Q: What is the target, and where does the binder sit?

A: It is a type 1 glutamine amidotransferase-like domain-containing protein from Streptococcaceae. The site combines a strand near its N-terminus with neighbouring helices and loops. All structures here are models, and all outcomes are predictions drawn from them, not measurements.

Q: The target sequence is: MVRKLFLTSYFKEVATFLPEFAGELYEKKIVFIPTASNVEKVNFFVNSGKKALENLGAIVDVLDLSTANEKEMKAKIADNDIIYVTGGNTFFLLQEMKRTGADILIKNAINSGKIYIGESAGAIITAPNIEYISSMDSIKKSPQFK

The starting minibinder, our first baseline, is: DTAVEAMFASGGFALALRLDPSPRSRRRSRARLRRELREFLARVPDDNPEAAAIRAALDEALESGELGFLLGDDE

Modelled complex:
Amino acid sequence: MVRKLFLTSYFKEVATFLPEFAGELYEKKIVFIPTASNVEKVNFFVNSGKKALENLGAIVDVLDLSTANEKEMKAKIADNDIIYVTGGNTFFLLQEMKRTGADILIKNAINSGKIYIGESAGAIITAPNIEYISSMDSIKKSPQFK
Amino acid sequence: DTAVEAMFASGGFALALRLDPSPRSRRRSRARLRRELREFLARVPDDNPEAAAIRAALDEALESGELGFLLGDDE
């Protein structure tokens, strides 16, 4: 199955390109995973990304891996058309995805044809080797503030 | 049907990937995609972590068609 990924630095700034890739977003259901931002003081990009999706007409279904139970997690990943993972702390995101089994569920969803959208940390975790991040000693939020 | 498109705005960038896992598709697209990746990387700082993640995802697409952490056994 062709795998479809839209990997971004700051989703709000490139959101208008998404329909060219994904088709019309009107009433598309998107599971929105803001878990990476839970341990961050600065998280304006989470709300900005969510609003940008809503402005495209999408229906946003929030799933926080840190608080969801297994049934909720499985249902929301299965029932939505698109998976969106926000920026934040990359290692925390990896920890929670591994702990919950969301990593396997998301992989299977992408392999079945669901679109994956990753912002910053959400893009970074798709890389085969995330050791590049340890060389920075800190977690970056968005390139527009650096 | 492997395709890569780089998109830039004043405050951000995106890499849109369609990854055909077949070895033939990866081989046919390799030279064009590497050229596009080099052009993309010339426009961002070497130490930008988002660019590094996108570079790694593209390299994975060109070699195996598997995403690391989410799609591959190796990460």
């Amino acid at each position: 199955m062709v795998r479809k990924l839209f990997l971004t630095s700051y989703f709000k700034e490139v959101a208008t390109f998404l329909p060219e890739f994904a088709g019309e977003l009107y009433e598309k259901k998107i599971v929105f995973i803001p878990t990476a931002s839970n341990v961050e003081k600065v998280n304006f990009f989470v709300n900005s990304g969510k609003k940008a999706l809503e402005n495209l007409g999408a229906i946003v279904d929030v799933l926080d891996l840190s608080t969801a139970n297994e049934k909720e997690m499985k249902a929301k990943i299965a029932d939505n058309d698109i998976i969106y993972v926000t920026g934040g702390n990359t290692f925390f995101l990896l920890q929670e995805m591994k702990r919950t089994g969301a990593d396997i569920l998301i992989k299977n969803a992408i392999n079945s044809g669901k679109i994956y959208i990753g912002e910053s940390a959400g893009a970074i975790i798709t890389a085969p080797n995330i050791e590049y991040i340890s060389s920075m000693d800190s977690i970056k939020k968005s390139p527009q503030f650096k | 049907d492997t395709a890569v498109e780089a998109m830039f705005a004043s405050g951000g960038f995106a890499l849109a990937l369609r990854l055909d896992p077949s070895p033939r598709s990866r081989r046919r697209s390799r030279a064009r995609l590497r050229r596009e990746l080099r052009e993309f990387l010339a426009r961002v700082p070497d130490d930008n972590p988002e660019a590094a993640a996108i570079r790694a995802a593209l390299d994975e697409a060109l070699e195996s068609g598997e995403l690391g952490f989410l799609l591959g056994d190796d990460e």

What happens with Leu19Ala and Leu70Ala, in the binder's second strand and tail loop?

A: The design ranks worse. Ala19 keeps its backbone hydrogen bond with target Arg3 but loses Leu5, while Ala70 gives up target Asp103, Ile106 and Tyr116. Either loss of hydrophobic bulk could be responsible.

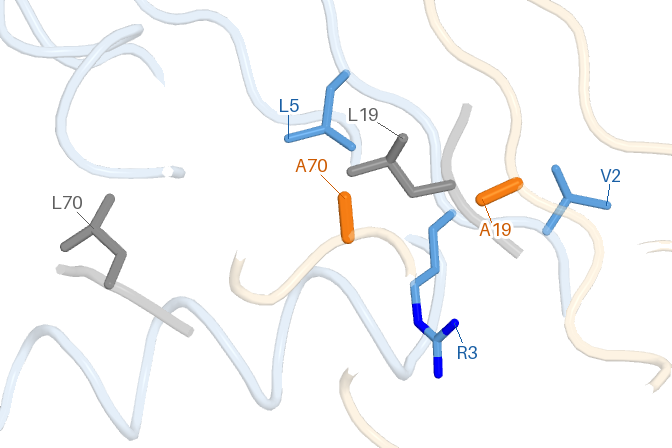
Leu19Ala and Leu70Ala, old binder overlaid on the new pose, with old side chains gray, new ones orange and target Val2, Arg3 and Leu5 blue. Only one of the repeated predictions is pictured each time, with dashes for its possible hydrogen bonds; the discussion ignores those that don't recur across predictions.

Q: And Met7Tyr, in the first strand?

A: It is predicted to bind more tightly and becomes the baseline. Tyrosine meets target Phe6 and Phe17 as methionine does, but its ring probably suits these aromatic partners better. Binder Glu5 also no longer sits near the like charge of target Glu20.

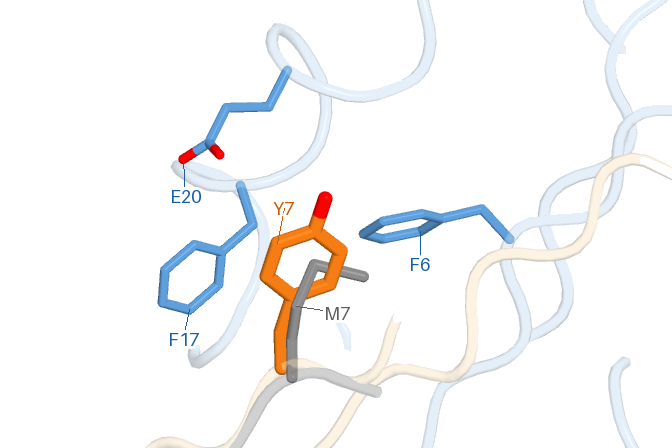
Met7Tyr with target Phe6, Phe17 and Glu20.

Q: What about Tyr7Leu with Leu17Glu, in the second strand?

A: The pair ranks far worse, with no reliable placement on the target. It removes the ring beside target Phe6 and Phe17 and puts a charge where leucine meets target Leu5. Either could be costly.

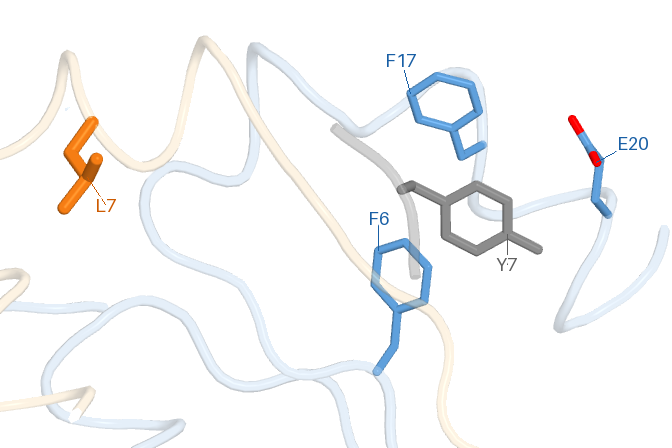
Tyr7Leu overlaid on the earlier pose, with target Phe6, Phe17 and Glu20.

Q: How do Ile54Thr, in the second helix, and Gly68Ile, in the tail, fare?

A: Predicted binding is weaker. The more polar Thr54 keeps target Ser9 but loses Ser120 and Ile124. Gly68 only grazes target Pro128, and isoleucine finds no lasting partner. Their effects cannot be separated.

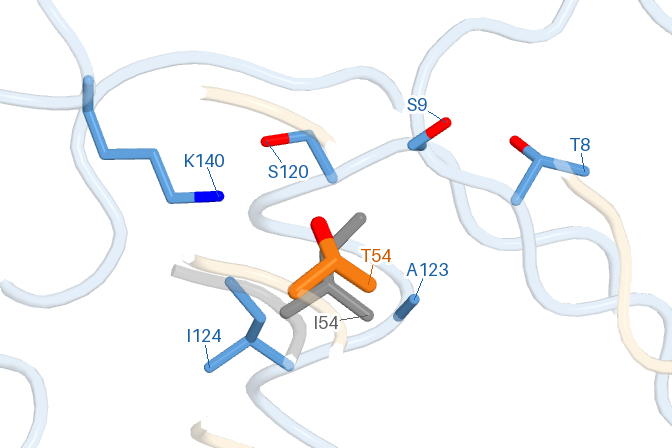
Ile54Thr with target Ser9, Ser120 and Ile124.

Q: What does Leu15Pro do in the second strand?

A: It ranks far worse, and the complex cannot be modelled with confidence. Leu15 pairs with target Leu7 through its backbone. Proline lacks an amide hydrogen and bends strands, so it probably breaks that pairing.

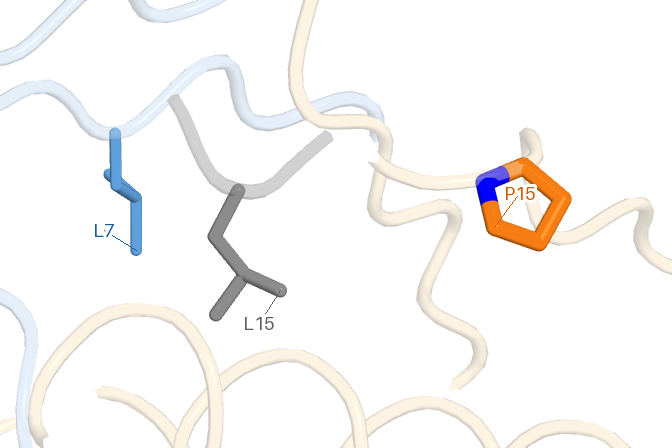
Leu15Pro overlaid on the earlier pose, with target Leu7.

Q: And Gly12Leu, at the start of that strand?

A: Binding is predicted to be far weaker. Glycine just brushes target Ser9, Glu13 and Val14, whereas leucine presses against Tyr10 and Glu13. Binder Phe13 loses its backbone bonds to target Ser9 and bonds to Thr8 instead, suggesting that the bulk displaces the strand.

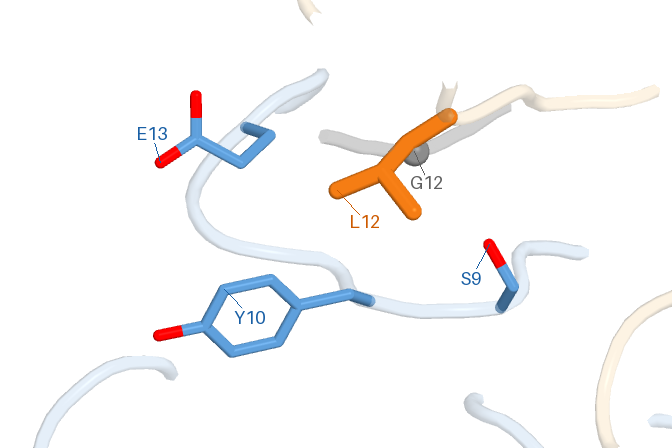
Gly12Leu with target Ser9, Tyr10 and Glu13.

Q: What about Phe13Gln, next door?

A: This design ranks worse. Glutamine keeps the backbone pairing with target Ser9 and adds hydrogen bonds to Ser9 and Thr8. These apparently do not make up for the ring resting against Ser9.

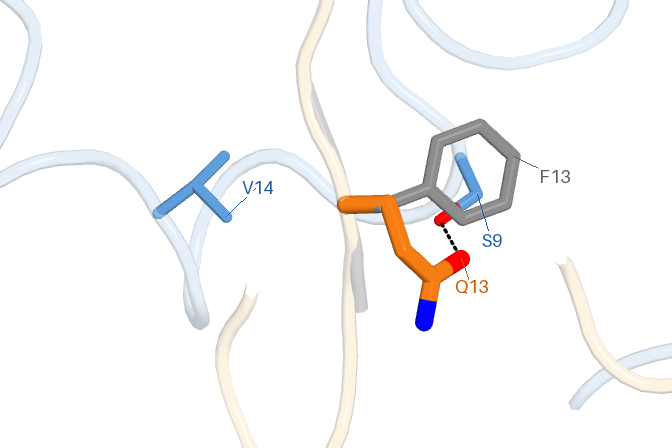
Phe13Gln with target Ser9 and Val14.

Q: And Ala16Asn, further along the strand?

A: It ranks far worse and yields no trustworthy pose. Ala16 nestles against target Phe6 and Phe21, a nonpolar spot that probably suits neither asparagine's size nor its polarity.

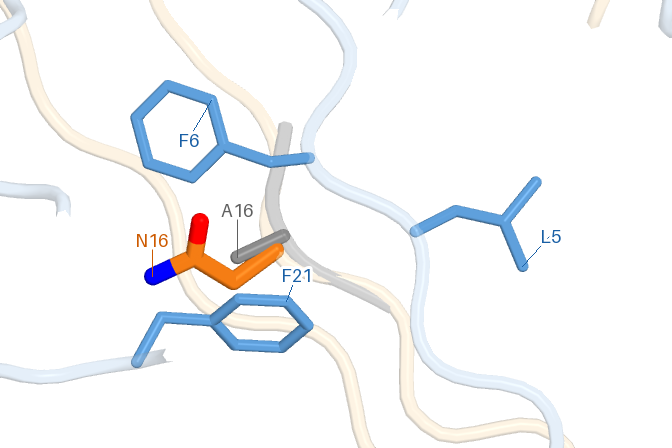
Ala16Asn with target Leu5, Phe6 and Phe21.

Q: How does Phe13Trp compare?

A: It ranks about level, so the baseline keeps phenylalanine. Tryptophan preserves the backbone bonds and side-chain contact with target Ser9 and also reaches Thr8. Either ring seems to serve.

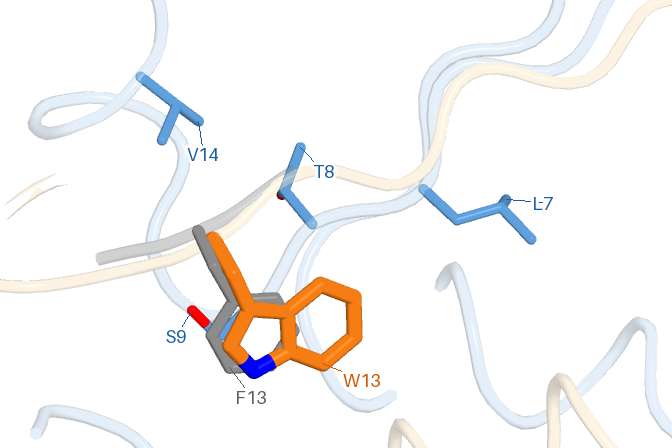
Phe13Trp with target Thr8 and Ser9.

Q: What happens with Tyr7Pro?

A: The design is predicted to bind far more weakly, with no dependable pose. Proline removes the aromatic ring beside target Phe6 and Phe17 and may also distort the binder's first strand.

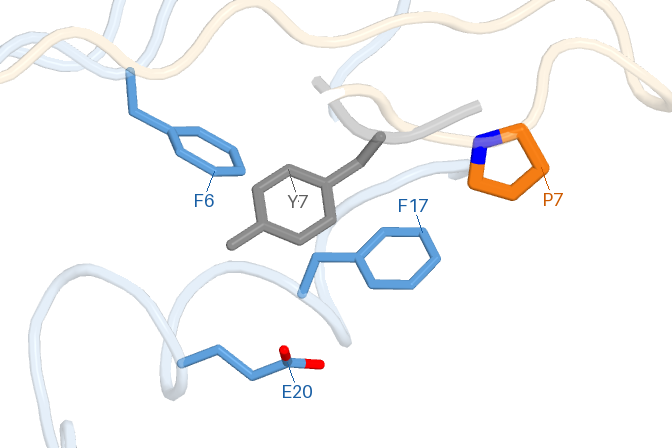
Tyr7Pro overlaid on the earlier pose, with target Phe6, Phe17 and Glu20.

Q: And Ala57Gly, in the second helix?

A: It ranks far worse. Alanine's methyl group rests against target Ile133, while glycine only skims Ala127 and Tyr132. Besides losing that contact, glycine probably loosens the helix.

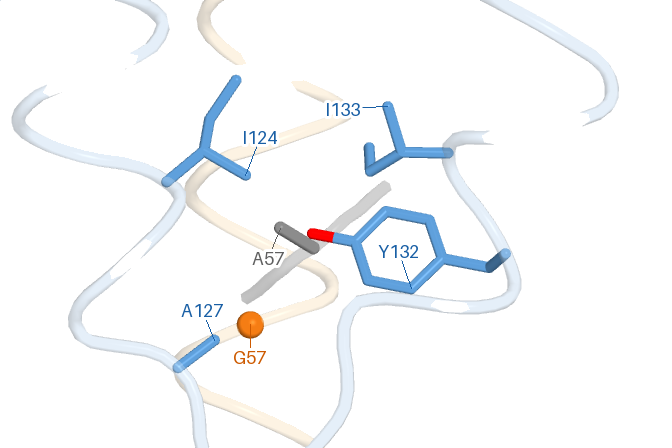
Ala57Gly with target Ala127, Tyr132 and Ile133.

Q: What about Glu60Asp, in the same helix?

A: Predicted binding is essentially unchanged, and Glu60 stays. Glutamate hardly reaches target Tyr132, whereas aspartate lies against Asn129 and hydrogen-bonds to its backbone. Binder Ile54 loses target Ile124, which may offset the gain.

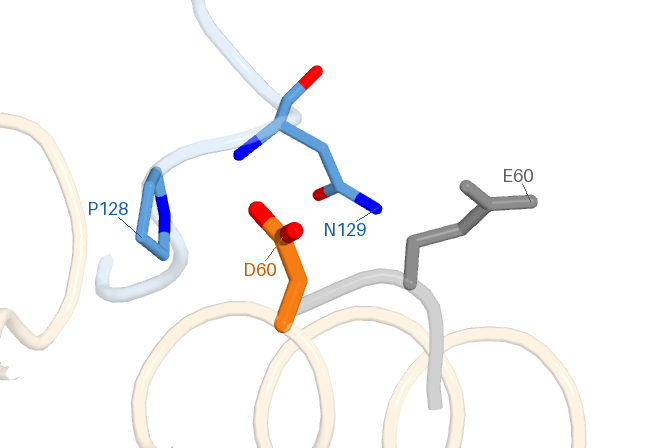
Glu60Asp, old binder overlaid on the new pose, with target Pro128 and Asn129.

Q: How does Leu17Thr fare?

A: It ranks worse. Threonine retains both the backbone pairing and the side-chain contact with target Leu5, so the contacts offer no clear explanation. A larger, fully hydrophobic side chain may simply cover Leu5 better.

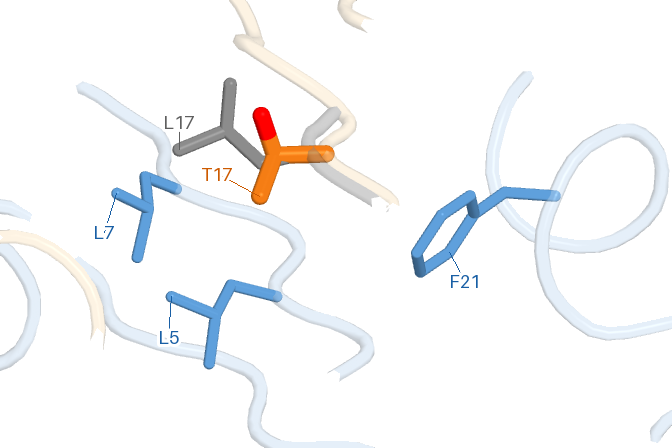
Leu17Thr with target Leu5, Leu7 and Phe21.

Q: And Ala16Trp?

A: Predicted binding is far weaker, and the binder's placement is uncertain. Tryptophan is hydrophobic, yet it fares as poorly as asparagine, suggesting that space beside target Phe6 and Phe21 is the limit.

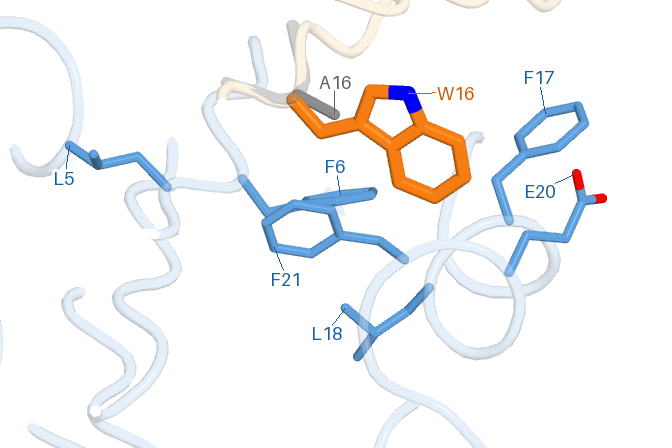
Ala16Trp with target Phe6, Phe17 and Phe21.

Q: What do Pro49Arg, in the second helix, and Asp73Asn, in the tail, do?

A: Together they rank better, and both enter the baseline. Where proline has no lasting contact, Arg49 lies against target Ile124 and Ile133 and forms a salt bridge with Asp137. Position 73 has no stable partner either way. Arginine is the likelier contributor, but the pose shifts and neither mutation is tested alone.

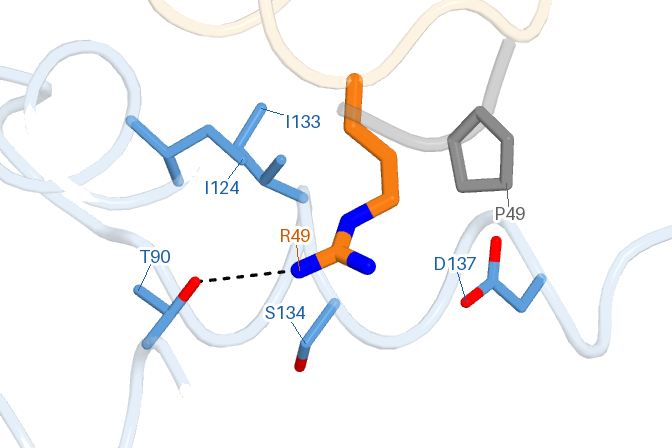
Pro49Arg, old binder overlaid on the new pose, with target Ile124, Ile133 and Asp137.

Q: What about Ala14Ile, in the second strand?

A: It ranks far worse, without a credible pose. Ala14 fits among target Phe6, Thr8 and Val14, where branched isoleucine probably has too little room.

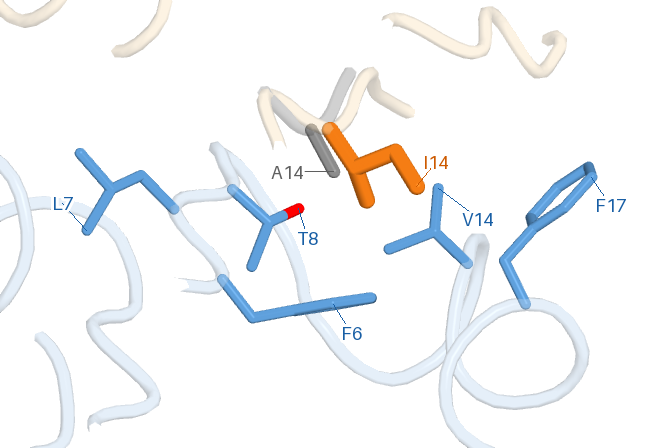
Ala14Ile with target Phe6, Thr8 and Val14.

Q: And Tyr7Thr?

A: This design is predicted to bind far more weakly. In the baseline, tyrosine spans target Phe6, Phe17 and Glu20. Threonine reaches only Phe17 and the pose shifts, suggesting it is too short to anchor this patch.

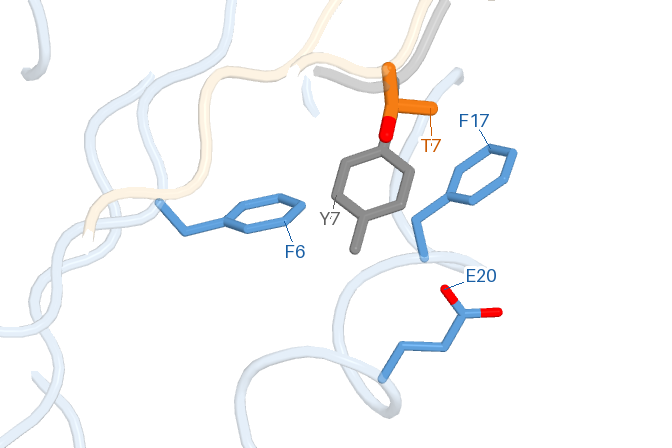
Tyr7Thr with target Phe6, Phe17 and Glu20.

Q: How does Ala14Ser fare with Asp20Tyr, in the loop after the strand?

A: The combination ranks far worse. Ser14 still meets target Phe6, Thr8 and Val14, and Tyr20 still meets Val2, but the pose moves and binder Ala16 loses target Phe6. Burying a hydroxyl may be costly, though Tyr20 could also be responsible.

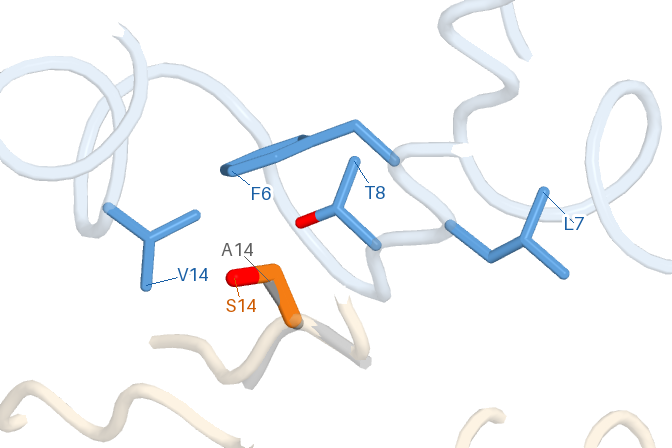
Ala14Ser with target Phe6, Thr8 and Val14.

Q: And Leu15Val?

A: It is predicted to bind more tightly and becomes the baseline. Backbone pairing with target Leu7 persists and no contact is gained, so the interface does not explain the result. Valine's preference for strands may steady the binder.

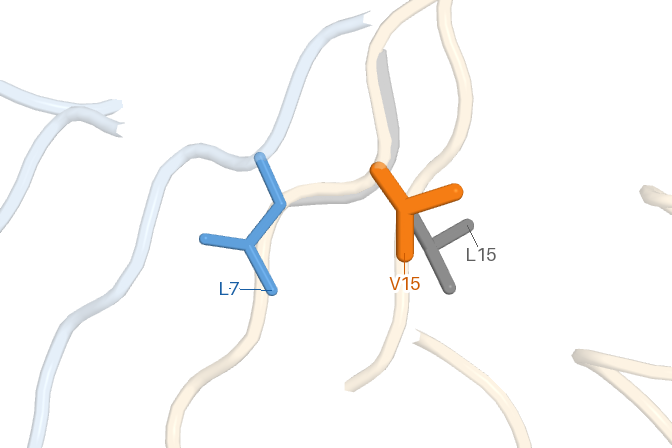
Leu15Val with target Leu7.

Q: Which design is best overall?

A: The one carrying Met7Tyr, Leu15Val, Pro49Arg and Asp73Asn. It ranks far better than the start and has a confidently modelled interface. Its sequence is: DTAVEAYFASGGFAVALRLDPSPRSRRRSRARLRRELREFLARVPDDNREAAAIRAALDEALESGELGFLLGNDE

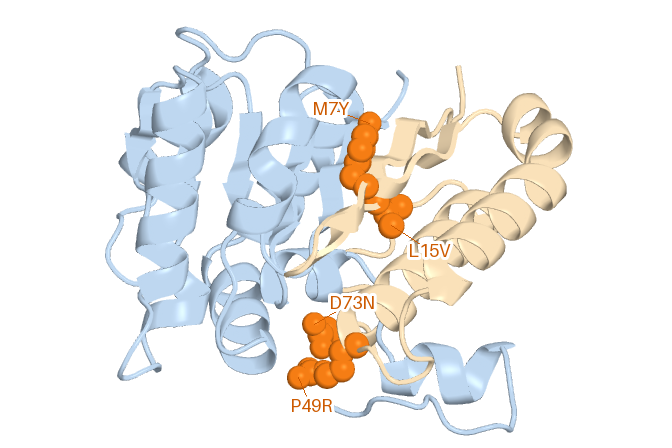
The final complex, target pale blue and binder pale orange, with side chains that differ from the start as orange spheres.

Q: What does this target want from a binder?

A: The predictions favor a strand, binder residues 13 to 19, whose backbone pairs with target Arg3, Leu5, Leu7 and Ser9. Along it they favor glycine at 12, an aromatic ring at 13, alanine at 14 and 16, valine at 15 and leucine over threonine at 17. Beside it, tyrosine at 7 best suits target Phe6 and Phe17.

The second helix adds Ala57, and Glu50 hydrogen-bonding to target Ser120, while position 60 accepts either acid. In the tail, hydrophobic Phe69 and Leu70 cover a patch including target Leu94, Ile106 and Ile125. Arg49, Ile54, Leu19 and Leu70 are supported only by paired mutations, and the Arg49 salt bridge is absent from the final model.

The predictions disfavor proline in either strand, added bulk at 12, 14 or 16, a short side chain at 7 and glycine at 57. They also suggest that extra hydrogen bonds are a poor trade for a well-fitted hydrophobic side chain.